Biochemist: The target is a putative addiction module antidote protein from Pseudomonadota, possibly just one domain of it: MLIKLSPYDAAQLLDSEEMIEEYLLAVCEDGTSSEIARALGAIARARGITELAHKTGLTRQALYKALSGEGNPELATITKVAEALGLRLTLVRAPKNKQDAA

The starting binder is a nanobody, numbered sequentially rather than by an antibody scheme: QVQLVESGGGSAQPGGSLRLSCAVSGSTARLIAMGWFRQAPGKQRELVARIGIRIGITNYADSVKGRFTISRDNGWNTVYLQSNSLKPEDSAVYYCNVILFDRSTYWFYLYWGQGTQVTVSS

Where does it sit?

Structural biologist: Its CDR3 runs along the target's N-terminal segment, pairing backbone to backbone, and reaches the helices bearing Y23 and R38. CDR1 and CDR2 face the target's acidic stretch from E18 to D30. All the structures and outcomes here are model predictions, untested by experiment. Each step is compared with the parent, the best design so far.

Biochemist: Start with R to K at position 54, in CDR2. The arginine lies against the target's L25 and A26, hydrogen-bonds to E22 through its backbone and forms a salt bridge with E29. True or false: this weakens predicted binding.

Structural biologist: False; predicted binding barely shifts, and the parent stays. Lysine keeps the E22 bond and the salt bridge, so either positive side chain seems to serve.

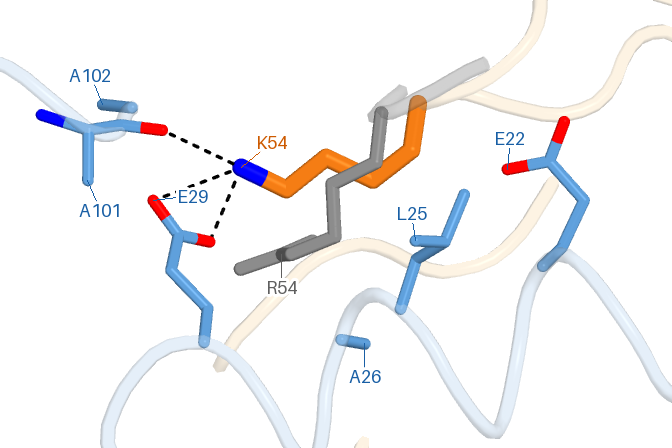
R to K at position 54 near the target's E22, L25, A26 and E29, with the old side chain gray, the new one orange and target residues blue. Here and below, any dashes link polar atoms that lie close in one sampled model; the text counts only contacts that most of the models share.

Biochemist: Does Y to V at position 111, where CDR3 rests on the target's L2, weaken or strengthen binding?

Structural biologist: Neither; it's steady in the model, so we keep tyrosine. Valine only grazes the target's M1 and L2, suggesting the ring contributes little here.

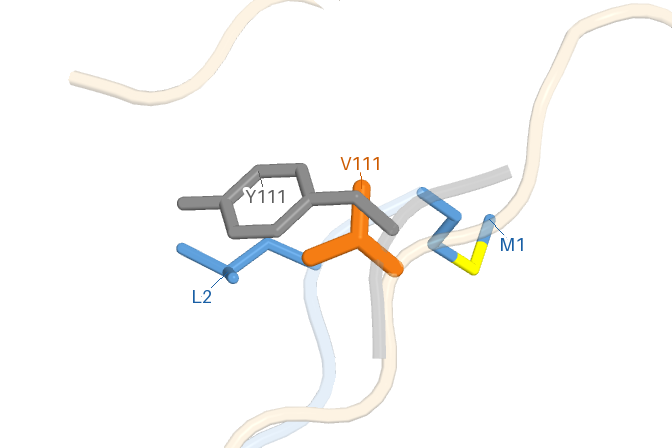
Y to V at position 111, beside the target's M1 and L2.

Biochemist: The binder's Y106 leans on the target's R38 and hydrogen-bonds to it. Can you tell me whether Y to F at position 106 damages the interface?

Structural biologist: No, predicted binding benefits, and this becomes the parent. The ring now lies against the target's E35, R38 and A39. A hydroxyl is costly to strip of water, and this one's hydrogen bond probably doesn't repay that cost.

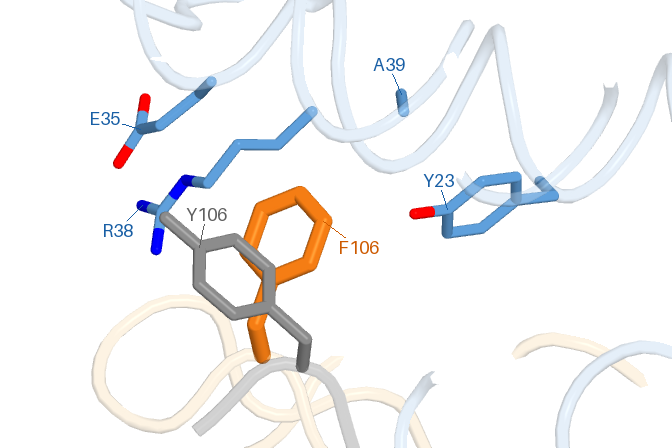
Y to F at position 106, with the target's Y23, E35, R38 and A39.

Biochemist: The binder's F108 pairs its backbone with the target's L5 and touches A10, L13 and Y23. True or false: F to I at position 108 makes a weaker binder.

Structural biologist: False, it is predicted to be stronger, and we carry it forward. Isoleucine keeps the pairing and contacts the target's L5, A10 and Y23. Its compact, branched shape favors extended backbones and may fit this nonpolar patch better.

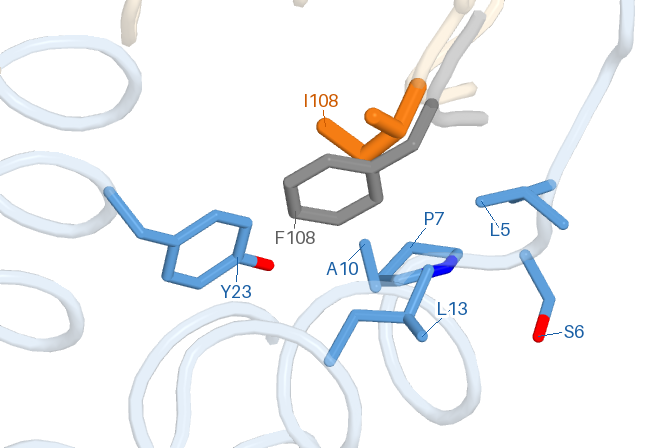
F to I at position 108, among the target's L5, A10, L13 and Y23.

Biochemist: Next is Y to N at position 109, whose ring covers the target's L2 and K4. Weaker or stronger?

Structural biologist: Weaker, by prediction, so tyrosine stays. Asparagine makes no lasting contact with the target, probably because it is too short and polar to cover that surface.

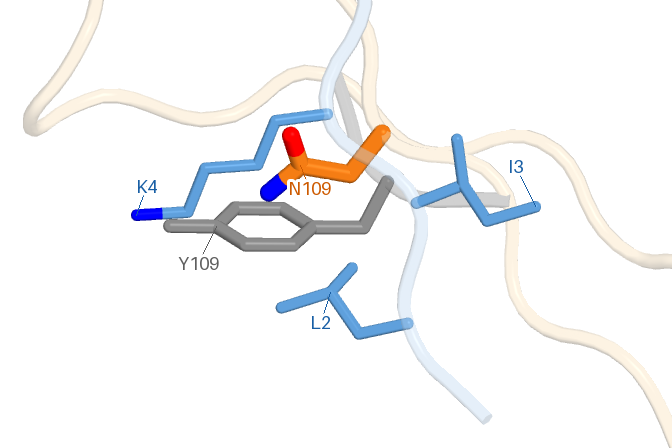
Y to N at position 109, near the target's L2, I3 and K4.

Biochemist: Does W to L at position 107 damage the interface? The tryptophan spans the target's K4, L5 and S6.

Structural biologist: No, binding is expected to hold, and the parent is unchanged. Leucine retains only the K4 contact, so the large ring appears dispensable in this pose.

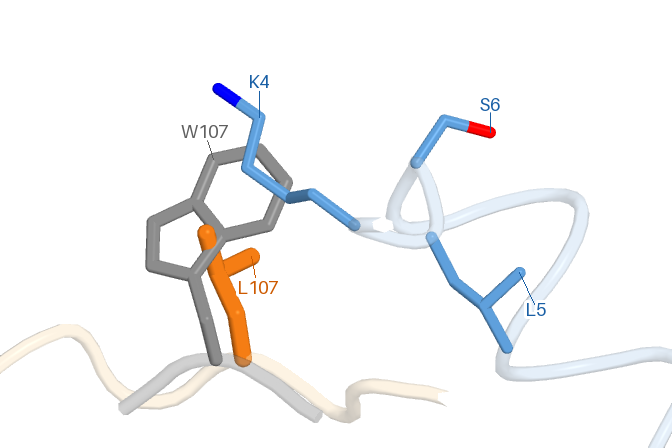
W to L at position 107, alongside the target's K4, L5 and S6.

Biochemist: In CDR2, I55 touches the target's E21, E22 and L25, with a backbone hydrogen bond to E22. True or false: I to L at position 55 weakens binding.

Structural biologist: False; the prediction hardly moves, and isoleucine remains. Leucine makes the same contacts, so the branching seems unimportant.

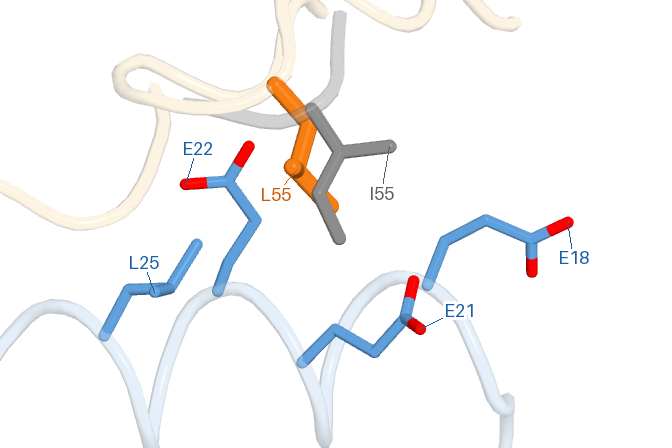
I to L at position 55, facing the target's E18, E21, E22 and L25.

Biochemist: This step combines G to F at position 52 with Y to L at position 111. The glycine just brushes the target's M19 and E22, while the tyrosine rests on L2. Does the pair weaken or strengthen binding?

Structural biologist: It strengthens predicted binding, and both substitutions enter the parent. F52 covers the target's E18, M19 and E22, while L111 meets its I3 and L5. The pose shifts too: the binder's I108 now pairs with the target's Y8, and its L110 with S6. Filling the space beside glycine plausibly helps, but neither substitution is tried alone, so neither can take the credit.

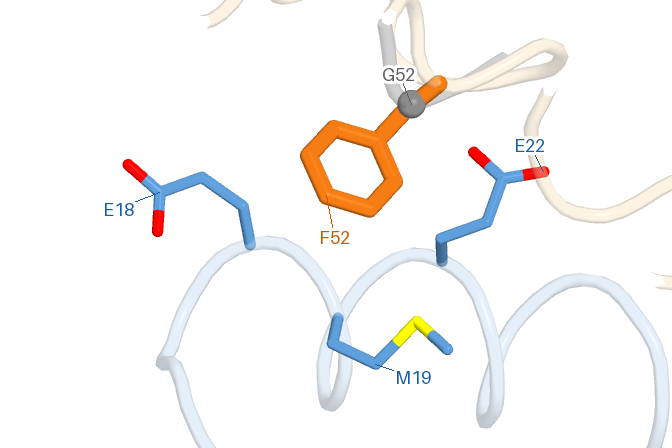
G to F at position 52, with the target's E18, M19 and E22.

Biochemist: Besides that pairing with the target's S6, the binder's L110 contacts Y8 and L13. Does L to G at position 110 hurt the interface?

Structural biologist: Yes, predicted binding suffers, and we keep leucine. Glycine loses the pairing and only skims the target's K4, S6 and Y8. It likely leaves a nonpolar surface uncovered and makes the strand too flexible.

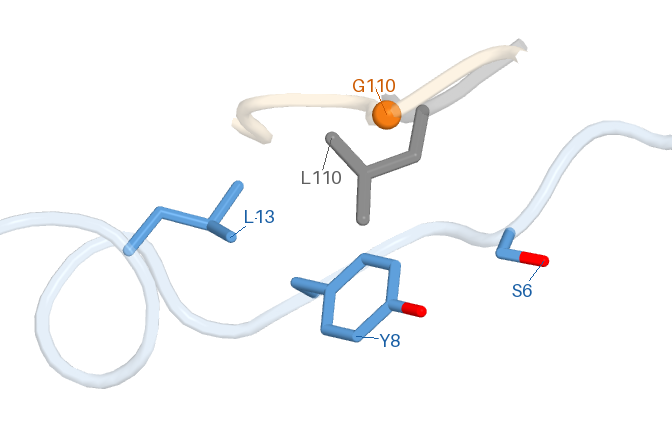
L to G at position 110, near the target's S6, Y8 and L13.

Biochemist: Now Y to I at position 109 together with L to A at position 110. The tyrosine currently lies on the target's L5 and P7, and the leucine on Y8 and L13, paired with S6. True or false: binding weakens.

Structural biologist: True, it is modelled as weaker, and both are dropped. I109 scarcely reaches the target's L5, A110 scarcely reaches K4, and the pairing disappears. That fits a need for bulk along this strand, though the blame can't be divided.

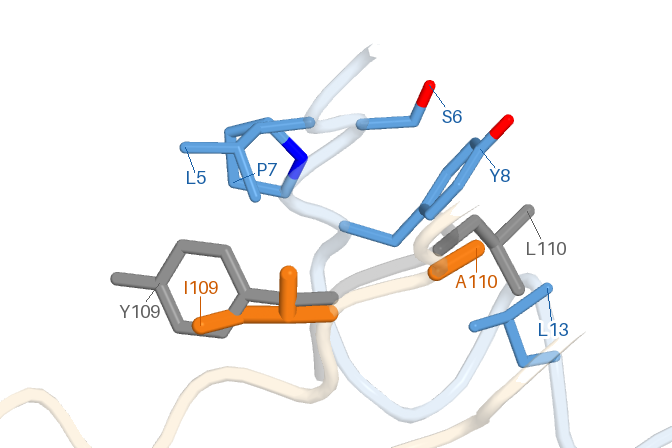
Y to I at position 109 and L to A at position 110, with the target's L5, S6, P7, Y8 and L13.

Biochemist: I to L at position 55 comes up again on this parent, where isoleucine touches the target's E18, E21 and E22. Weaker or stronger?

Structural biologist: Neither; computed binding is level, and isoleucine stays. Leucine keeps those contacts and adds the target's L25, but an extra contact need not bring a gain.

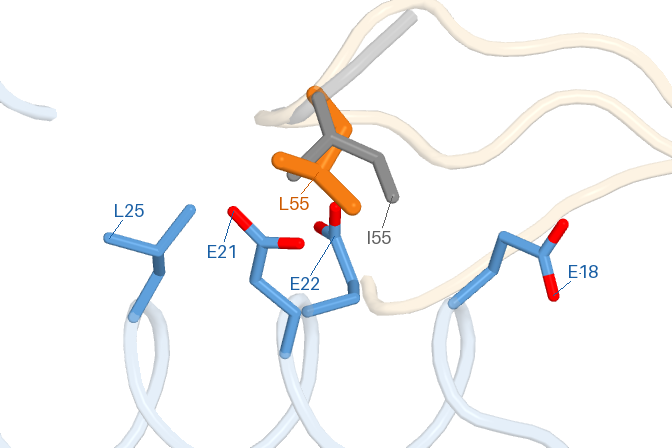
I to L at position 55, beside the target's E18, E21, E22 and L25.

Biochemist: In CDR1, I32 sits against the target's M19 and E22. Does I to L at position 32 do any damage?

Structural biologist: No, binding likely holds in the model, and the parent stands. Leucine reaches the same two residues, presumably because it is so similar in size and hydrophobicity.

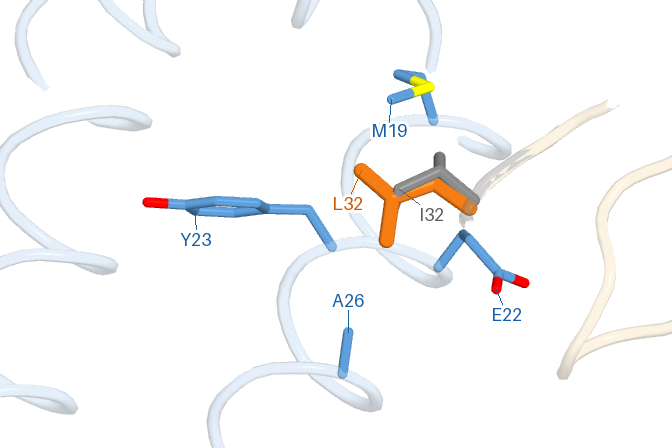
I to L at position 32, near the target's M19, E22, Y23 and A26.

Biochemist: Take F to W at position 101 plus L to G at position 110. The phenylalanine contacts the target's Y23 and V27; the leucine contacts Y8 and L13 and pairs with S6. True or false: this gives a weaker binder.

Structural biologist: True, according to the prediction, so neither is kept. W101 adds the target's A26, while G110 retains the pairing but loses Y8 and L13. Glycine is also unfavorable alone, making the missing leucine side chain the likely cause. The tryptophan's own effect remains unknown.

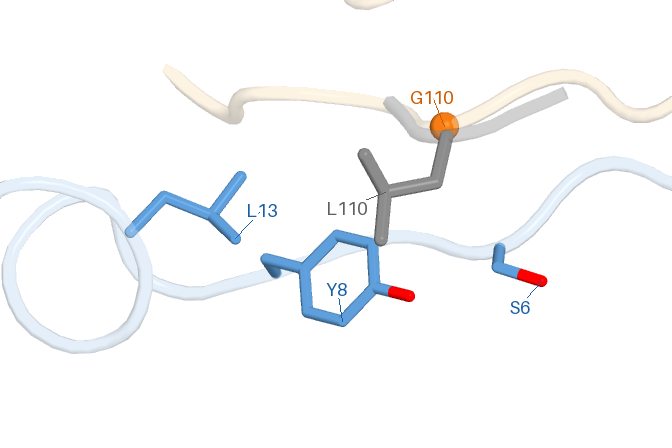
L to G at position 110, with the target's S6, Y8 and L13.

Biochemist: The binder's I53, in CDR2, makes only glancing contact with the target's E22. Does I to L at position 53 weaken or strengthen binding?

Structural biologist: Neither; the prediction is steady, and we retain isoleucine. L53 has a backbone hydrogen bond to the target's E22, but that bond comes and goes with isoleucine too, so it probably owes little to the side chain.

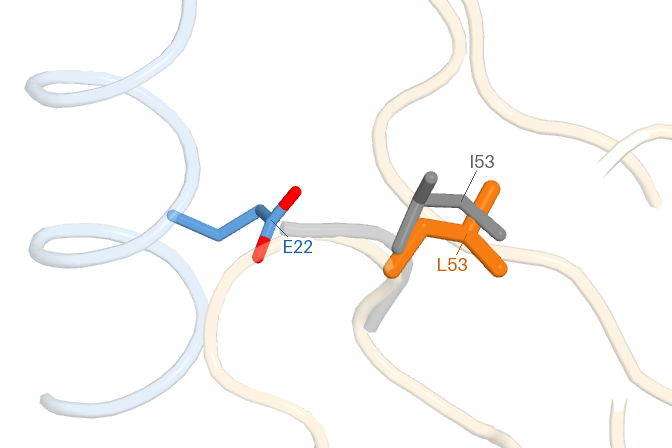
I to L at position 53, next to the target's E22.

Biochemist: Is L to F at position 31 harmful? That CDR1 leucine hardly reaches the target's E22.

Structural biologist: No, predicted binding holds, leaving the parent as it is. Phenylalanine is just as marginal, so the extra bulk apparently finds nothing to cover.

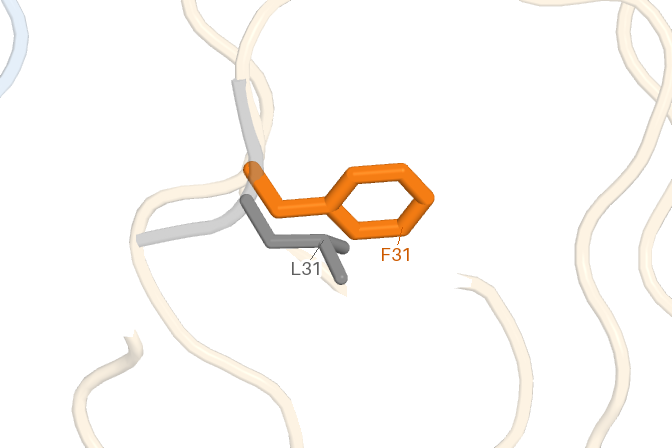
L to F at position 31, with no target residue close enough to be drawn.

Biochemist: The binder's F106 now touches the target's V27, E35 and R38. True or false: F to Y at position 106 weakens binding.

Structural biologist: True, predicted binding falls, and phenylalanine stays. Tyrosine hydrogen-bonds to the target's E35 and gains P7 but loses V27. The pose shifts, and the binder's W107 leaves the target's Y8 and D9. With the earlier swap, this suggests the site prefers a plain ring even when a hydroxyl finds a partner.

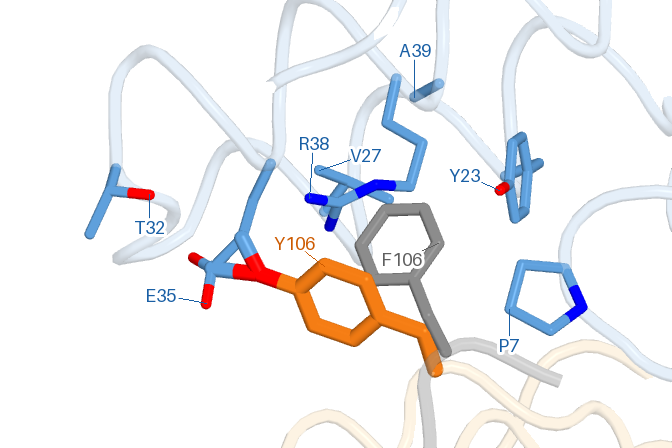
F to Y at position 106, among the target's P7, V27, E35 and R38.

Biochemist: The binder's I108 pairs with the target's Y8 and nestles against A10, L13 and Y23. Does I to H at position 108 weaken or strengthen binding?

Structural biologist: It weakens binding in the model and is not adopted. Histidine touches the same three side chains, but its backbone pairs with the target's L5 instead. A polar ring probably suits this nonpolar patch poorly.

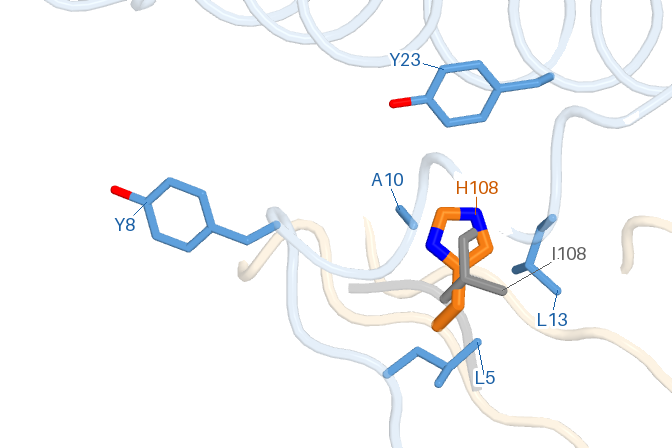
I to H at position 108, with the target's L5, Y8, A10, L13 and Y23.

Biochemist: Which design comes out best overall?

Structural biologist: The one carrying F52, F106, I108 and L111. It is predicted to bind far better than the start, with moderate confidence in the modelled interface. Its sequence is: QVQLVESGGGSAQPGGSLRLSCAVSGSTARLIAMGWFRQAPGKQRELVARIFIRIGITNYADSVKGRFTISRDNGWNTVYLQSNSLKPEDSAVYYCNVILFDRSTFWIYLLWGQGTQVTVSS

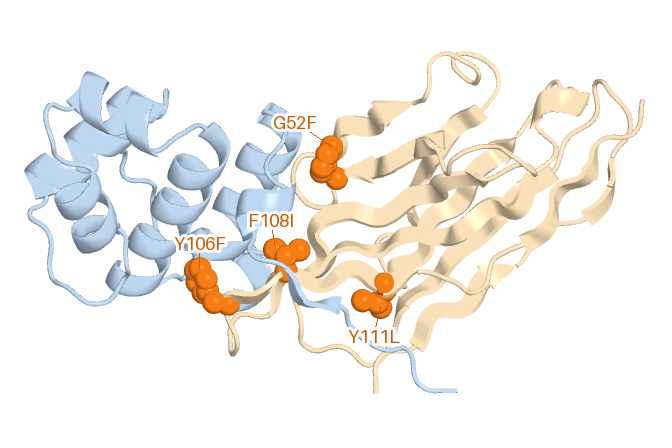
The final complex, with the target pale blue, the binder pale orange and side chains that differ from the start as orange spheres.

Biochemist: So what does this target want from a binder?

Structural biologist: The predictions favor a CDR3 strand that pairs with the target's S6 and Y8 and carries nonpolar side chains. On the binder, that means a plain aromatic ring at 106, a branched aliphatic residue at 108, a large side chain such as tyrosine at 109, and leucine at 110. F52 and L111 are favored as a pair.

The binder's R30, R54 and R103 supply positive charge opposite the target's D30, E22 and E35, although only position 54 is probed. Binder positions 31, 32, 53 and 55 tolerate the hydrophobic swaps tried, without gain. The predictions argue against a hydroxyl at 106, a polar ring at 108, a small polar residue at 109 and removal of the side chain at 110.